Designing a nanobody against a Roadblock/LAMTOR2 domain-containing protein

The target is a Roadblock/LAMTOR2 domain-containing protein from Lichenibacterium ramalinae.

Target sequence: MHIQADADADTHGRAADAEFRAMLAPIMAGARARGVADGLELLGVGAVLIDATGCVLHAGERGRRMMAGWLRVVERHLVAERPGDDHAIAELLGSAIAGRPTPGGLRLGGLGGEPSLTVRALVFPSDEGSAQRLHAVLVLDET

Starting nanobody, numbered sequentially along the chain: DVQLQASGGGSVQAGGSLRLSCVASQNVFGNHASGWYRQVPGSQRERVALIFRSATYYAGSVEGRFTISRDNAKNSIYLQMNNLKPEDSAVYYCRADAGDIYWGQGTQVTVSS

A model of the two together, with the target as the first chain:
Amino acid sequence: MHIQADADADTHGRAADAEFRAMLAPIMAGARARGVADGLELLGVGAVLIDATGCVLHAGERGRRMMAGWLRVVERHLVAERPGDDHAIAELLGSAIAGRPTPGGLRLGGLGGEPSLTVRALVFPSDEGSAQRLHAVLVLDET
Amino acid sequence: DVQLQASGGGSVQAGGSLRLSCVASQNVFGNHASGWYRQVPGSQRERVALIFRSATYYAGSVEGRFTISRDNAKNSIYLQMNNLKPEDSAVYYCRADAGDIYWGQGTQVTVSS
């Protein structure tokens, strides 16, 4: 059955293009996140990649090791191991989601000579803030 | 499929208060970012308030006057709007994430001088 008139063809083609883009968007977001994560891993940077809703897109191997004992990923959510750190992590992630990352990031631990973990959020400067796209990189640093 | 139902809008005079409610068909407000947006015809939607876990954020124009809250047992978020001004008049929409972004259909707030 033919779609009648140019308007119908335009609507059908536009609908097919939109459906195609919707199908590709999560795939391309995943590939970009993996590429960024791989590059950071090669540079020796521990990192966790976050989408626009605060969910984890990817965590590099170094990032996973640095998080141990401080943070963990549960069903794409980054959560604190210590209950006392819950609010601090929520504020770090929430500020990044809001596009206003906390200057200097967040430091966990470090009291009494214990190890510490610093987490800084670097929000991407592009306007690609859709829910499934790379929105921020959390850079981890052990001290 | 997640459905959001926003309610609580209405007409008030400047200085008045309203409380908006948004009920979700599923438990989607817990660990996800969610919030309230508003739109005046001909303009883009603007974020008014965001709640993410224990953290909240507000647009500068409403800070100190509006409070967002969440009740996970009722699958709901709320917006308490105090000291309303005519420029707060808009259609208010709630938004939630549950793997994708979902919008409510909106509720009209009209503030008269």

Every structure and binding outcome described here is a computational prediction, and none has been measured.

Step 1. What happens when the nanobody takes F52L and R53Y together in CDR2? Prediction: The pair is strongly deleterious, so the starting design remains the parent, the best design so far. Its F52 rests on the target's helical A90, L93, G94 and I97, while its R53 hydrogen-bonds to the backbone of target L78 and touches A90. The variant has no reliable modelled placement, and this step cannot separate the two substitutions.

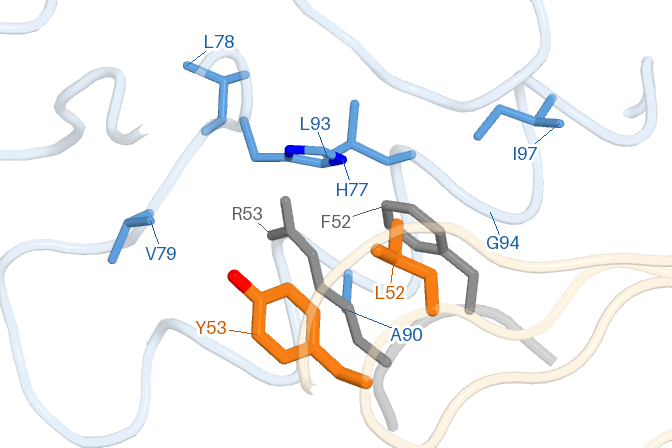
Nanobody F52L and R53Y near target L78, A90, L93, G94 and I97, with old side chains in gray, new ones in orange and target residues in blue. Dashes in these pictures mark polar contacts in a single prediction; the text follows the consensus of the predictions, so the two can differ.

Step 2. How does the nanobody fare with H32R in CDR1 and S54T in CDR2? Prediction: The combination is beneficial and becomes the parent. H32 lies against target H77, whereas R32 hydrogen-bonds to target T53 and contacts C55, despite the nearby positive charge of target R76. Nanobody A33 gains a backbone hydrogen bond with T53, and T54 retains serine's bond to target H87. A closer hold on the T53 loop may explain the gain, though neither substitution is isolated here.

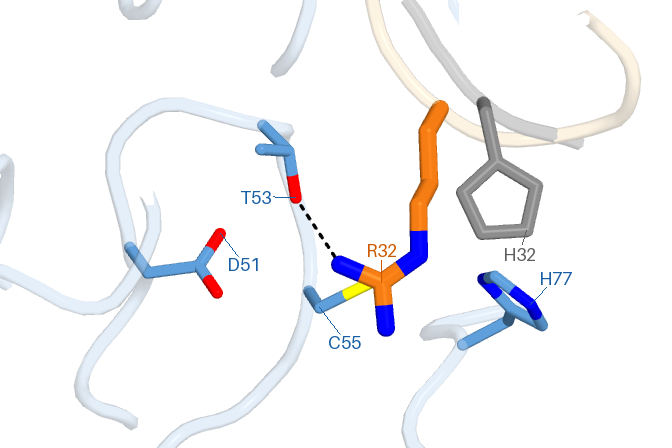
Nanobody H32R beside target D51, T53, C55 and H77.

Step 3. What does A55F in CDR2 do? Prediction: It is computed to be favorable and is carried forward. Alanine reaches only target E91, but phenylalanine extends along the helix over E91, G94, S95 and A98. Nanobody Y57 gives up its hydrogen bonds to E91 and its contact with G94, and bonds to target R100 instead. Glycine and alanine leave a helix surface open, which probably suits a flat ring.

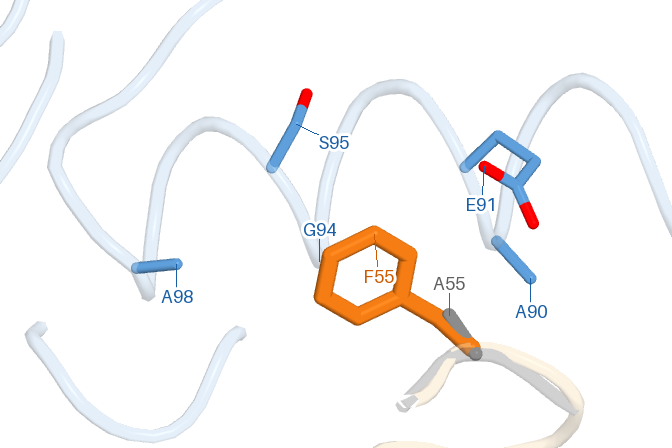
Nanobody A55F with target E91, G94, S95 and A98.

Step 4. What follows from A33Q in CDR1? Prediction: The substitution is harmful and is dropped. Alanine touches target T53 and I97 and shares a backbone hydrogen bond with T53. Glutamine keeps I97 and bonds to the backbone of target A52, but loses its hold on T53. A long polar side chain may fit poorly between that loop and the hydrophobic I97.

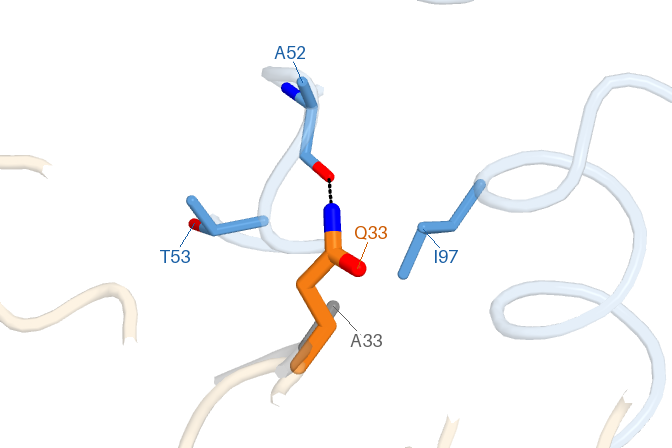
Nanobody A33Q with target A52, T53 and I97.

Step 5. How does lysine compare with arginine in the CDR2 substitution R53K? Prediction: Lysine is computed to be unfavorable, so R53 stays. Both residues hydrogen-bond to the backbone of L78 in a target strand, but only arginine also lies against target A90. With the charge unchanged, the difference may come from arginine's broad, flat guanidinium group, which can pack and donate hydrogen bonds at once.

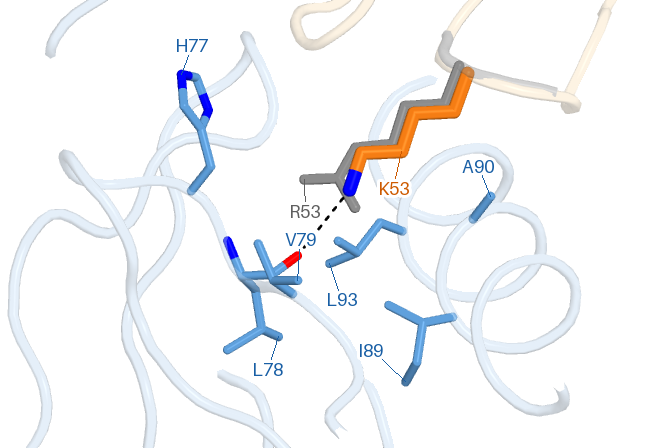
Nanobody R53K near target L78, V79 and A90.

Step 6. What is the effect of R32L in CDR1? Prediction: It is strongly deleterious, and the parent stands. Leucine touches target T53, G54, C55 and H77 and removes the like-charge pairing with R76, but cannot make arginine's hydrogen bond to T53. CDR2 contacts also shift: nanobody T54 loses its bond to target H87, and F55 moves from G94 toward H87 and A90. That wider rearrangement may be the real cost.

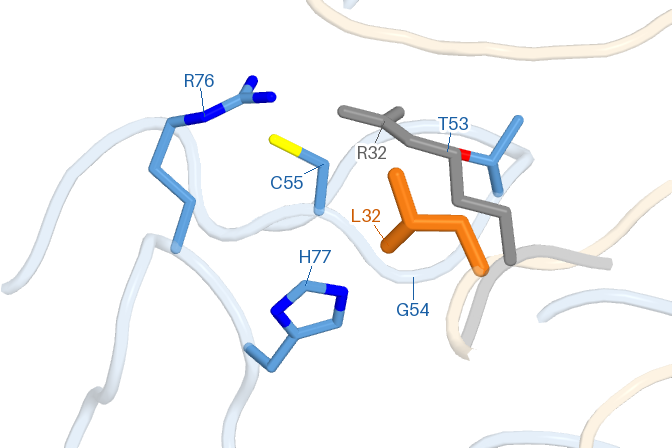
Nanobody R32L among target T53, G54, C55, R76 and H77.

Step 7. What comes of L50I in CDR2? Prediction: Isoleucine is harmful here, and the parent keeps L50. Leucine contacts both I97 and A98 on the target helix, while isoleucine touches only A98. The two are equally large, but isoleucine branches closer to the backbone, which probably keeps it from covering I97.

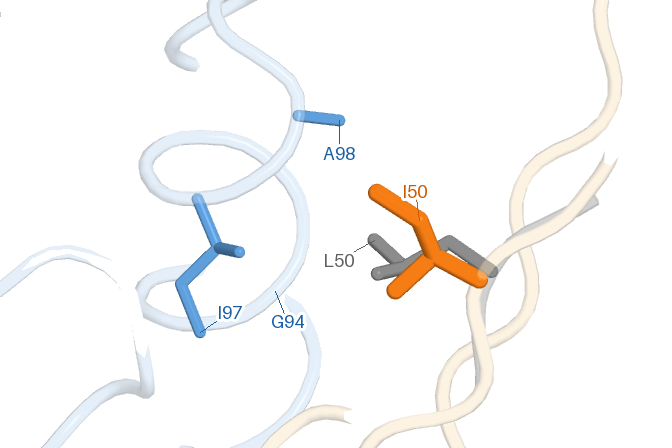
Nanobody L50I with target G94, I97 and A98.

Step 8. How does the design respond to F52R in CDR2? Prediction: The change is computed to be highly unfavorable and is discarded. F52 sits against target G54, L93, G94 and I97, and the arginine variant cannot be placed on the target with confidence. This largely nonpolar patch would probably offer a buried charge little in return for the water it sheds.

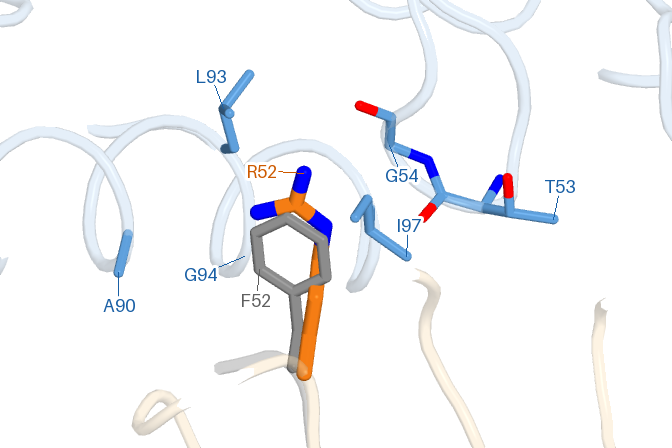
Nanobody F52R, overlaid on the parent's pose, with target G54, L93, G94 and I97.

Step 9. What does R53Y do on its own? Prediction: It is very harmful, so R53 remains. Arginine links the backbone of target L78 with the helical A90, whereas the tyrosine variant yields no dependable complex. A rigid ring may be unable to reproduce that arrangement. This substitution could account for step 1, although that leaves F52L unjudged.

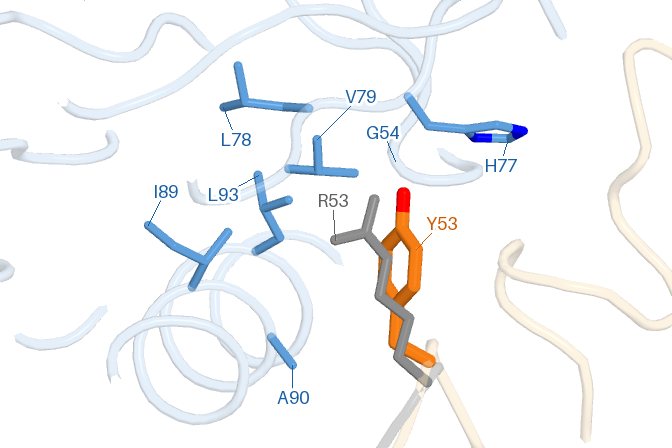
Nanobody R53Y, overlaid on the parent's pose, with target H77, L78, V79 and A90.

Step 10. Where does R32I in CDR1 leave the design? Prediction: It is neutral, and the parent keeps arginine. Isoleucine only grazes target H77, giving up the contacts with T53 and C55 along with the closeness to R76. Nanobody R47 also loses packing against target A98, and F52 against target G54. Arginine's hydrogen bond thus appears dispensable, and the contacts do not clearly explain why isoleucine fares so much better than leucine.

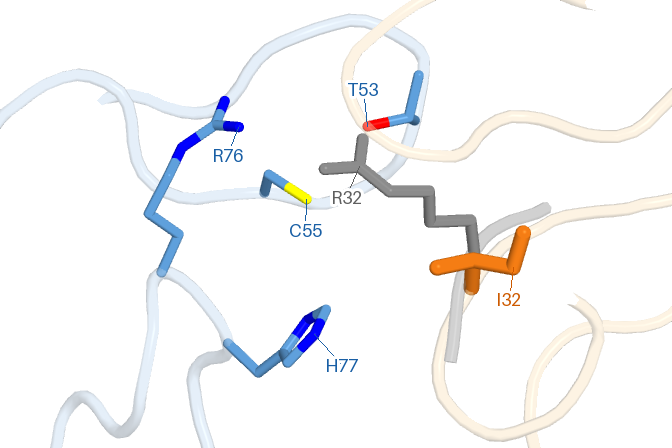
Nanobody R32I near target T53, C55, R76 and H77.

Step 11. What about L50F in CDR2? Prediction: The substitution is helpful and enters the parent. Phenylalanine contacts target I97 and A98, just as leucine does, while nanobody A33 loses packing against target T53 and Y57 loses its hydrogen bond to target R100. These contacts alone do not explain the gain, but the ring may cover the hydrophobic patch more fully.

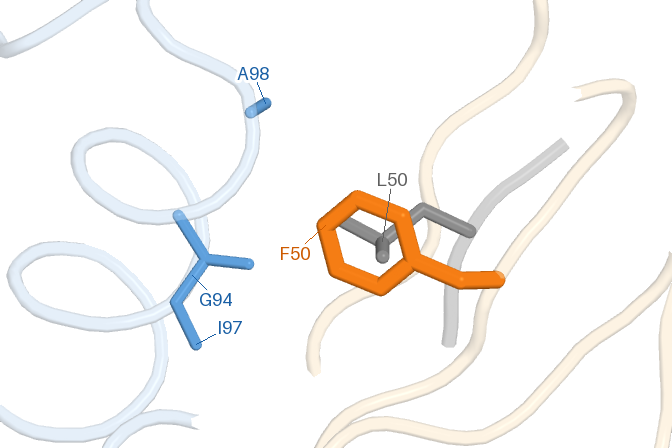
Nanobody L50F with target G94, I97 and A98.

Step 12. What happens when T54S restores serine in CDR2? Prediction: The reversal is neutral, and T54 stays. Either hydroxyl hydrogen-bonds to target H87, and with serine, nanobody A33 regains its packing against target T53. Threonine's methyl group seems to add little, which suggests that H32R supplies the benefit in step 2, although the parent has changed since then.

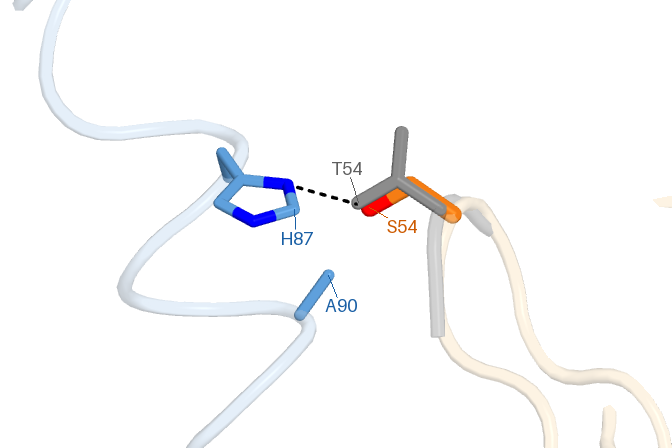
Nanobody T54S beside target H87 and A90.

Step 13. How does Y57F in CDR2 compare with the parent? Prediction: It is harmless but brings no gain, so Y57 is retained. Tyrosine lies against target A98 and R100, and phenylalanine keeps only A98. In this parent, the hydroxyl and the R100 contact appear to matter little.

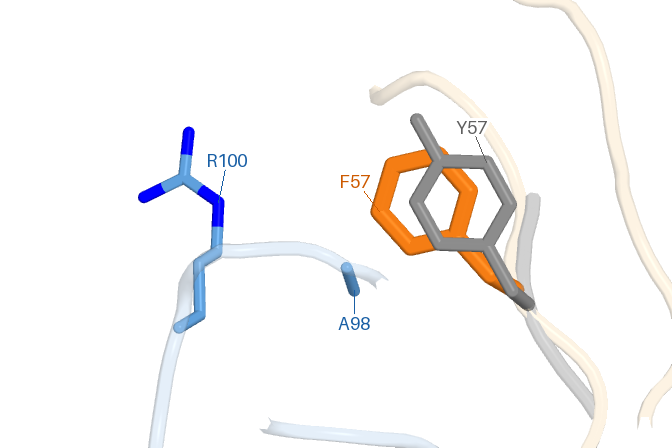
Nanobody Y57F with target A98 and R100.

Step 14. What results from pairing F52L with Y57V in CDR2? Prediction: Together they are strongly deleterious, and neither is kept. In the parent, F52 covers target L93 and I97, and Y57 meets target A98 and R100. The variant has no convincing modelled position. Replacing both rings with smaller side chains may uncover too much of the helix, but the loss cannot be assigned to either one.

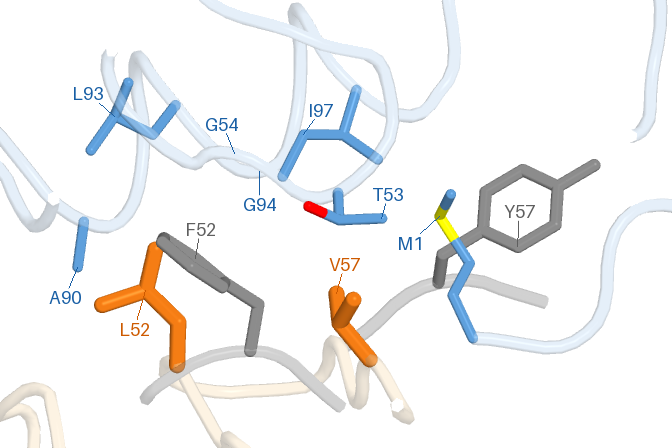
Nanobody F52L and Y57V, with target A90, L93, G94 and I97.

Step 15. How does the nanobody do with F50W in CDR2 and R95S in CDR3? Prediction: This pair is computed to be highly unfavorable, and the parent is unchanged. F50 rests on target I97 and A98, while nanobody R95 has no consistent target contact. No trustworthy complex emerges for the variant. Tryptophan may be too bulky, or R95 may support the nanobody's own structure, and this step cannot tell which.

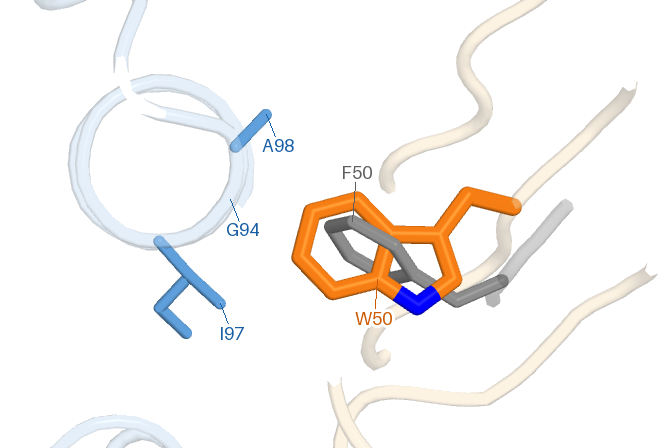
Nanobody F50W near target G94, I97 and A98.

Step 16. What is the outcome of A33P in CDR1? Prediction: Proline is beneficial and joins the parent. Alanine touches target I97 and makes a backbone hydrogen bond with target T53. Proline, which has no backbone NH, loses that bond but packs against both residues, and nanobody Y57 recovers its hydrogen bond to target R100. Unlike glutamine, the compact nonpolar ring seems to fit this gap, and it may also stiffen CDR1.

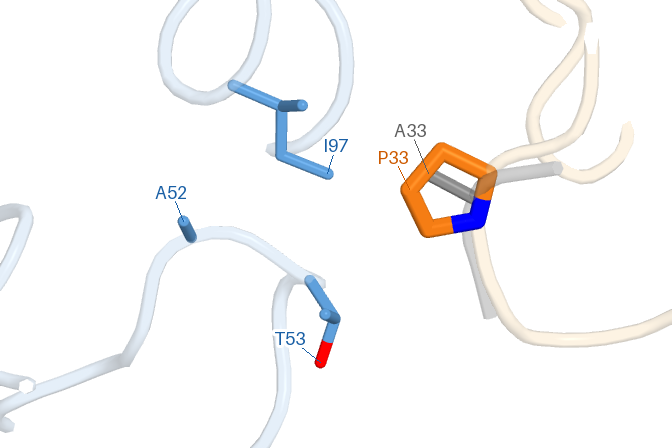
Nanobody A33P with target A52, T53 and I97.

Step 17. What does F55Y in CDR2 change? Prediction: The effect is neutral, so F55 remains. Both rings lie over target E91, G94 and S95, and the added hydroxyl forms no new hydrogen bond with the target. The aromatic face probably does the work.

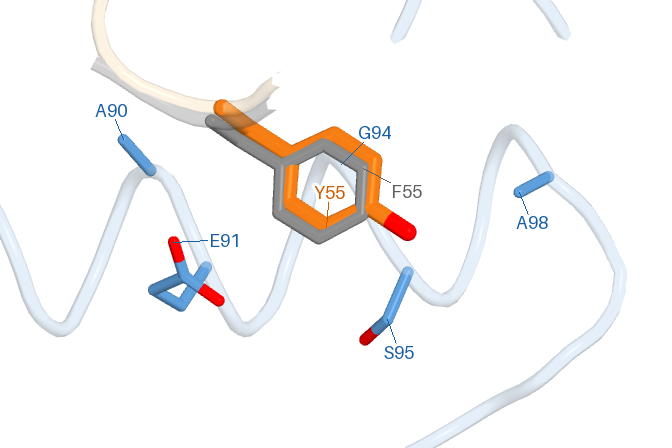
Nanobody F55Y with target E91, G94 and S95.

Step 18. What do Y57A and Y58F do together in CDR2? Prediction: The combination is harmful and is set aside. Y57 contacts target A98 and hydrogen-bonds to R100, whereas alanine merely brushes R100, as does either ring at nanobody position 58. Nanobody F50 gains contact with target G94, and R32 loses target C55. Removing the ring at 57 is the likelier cause, though it is not tested alone.

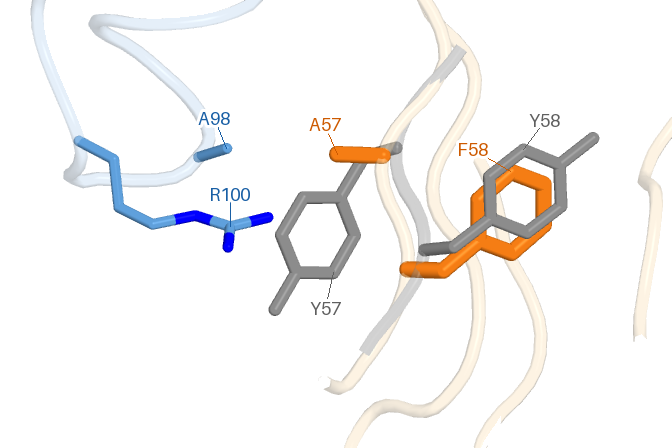
Nanobody Y57A and Y58F near target A98 and R100.

The best design overall comes from step 16. It carries H32R, A33P, L50F, S54T and A55F, has a confidently modelled interface, and is predicted to be far more favorable than the starting nanobody.

Final sequence: DVQLQASGGGSVQAGGSLRLSCVASQNVFGNRPSGWYRQVPGSQRERVAFIFRTFTYYAGSVEGRFTISRDNAKNSIYLQMNNLKPEDSAVYYCRADAGDIYWGQGTQVTVSS

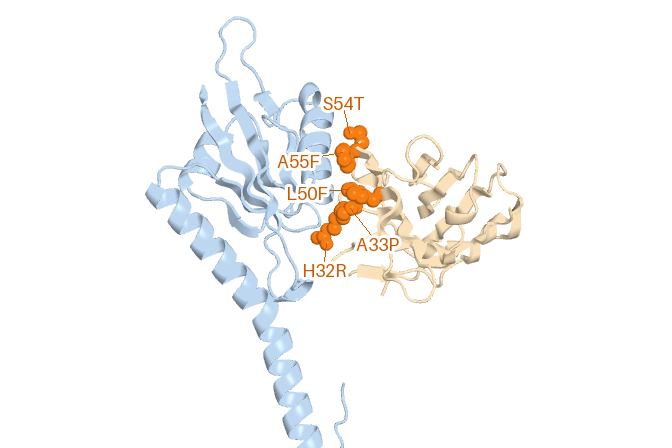
The whole final complex, with the target in pale blue, the nanobody in pale orange and the side chains that differ from the start as orange spheres.

Against this target, the predictions favor aromatic coverage of the helix from A90 to A98, supplied by CDR2. That means phenylalanine at nanobody position 50 over target I97 and A98, phenylalanine at 52 over L93, G94 and I97, and phenylalanine or tyrosine at 55 over E91, G94 and S95. Either ring also appears to serve at 57, beside target A98.

Around that core, they favor arginine at nanobody position 53 to reach the backbone of target L78, serine or threonine at 54 for target H87, and proline at 33 between target T53 and I97. Arginine and isoleucine do about equally well at 32. The final model also retains contacts from nanobody N31 to target H77, framework R47 to A98, and CDR3 D97 to T53, whose importance is untested.

The predictions argue against leucine at nanobody position 32, glutamine at 33, isoleucine at 50, arginine at 52, and lysine or tyrosine at 53. Tryptophan at 50, leucine at 52, valine or alanine at 57, phenylalanine at 58 and serine at 95 appear only in unfavorable pairs, so they call for caution even though their individual effects are unresolved.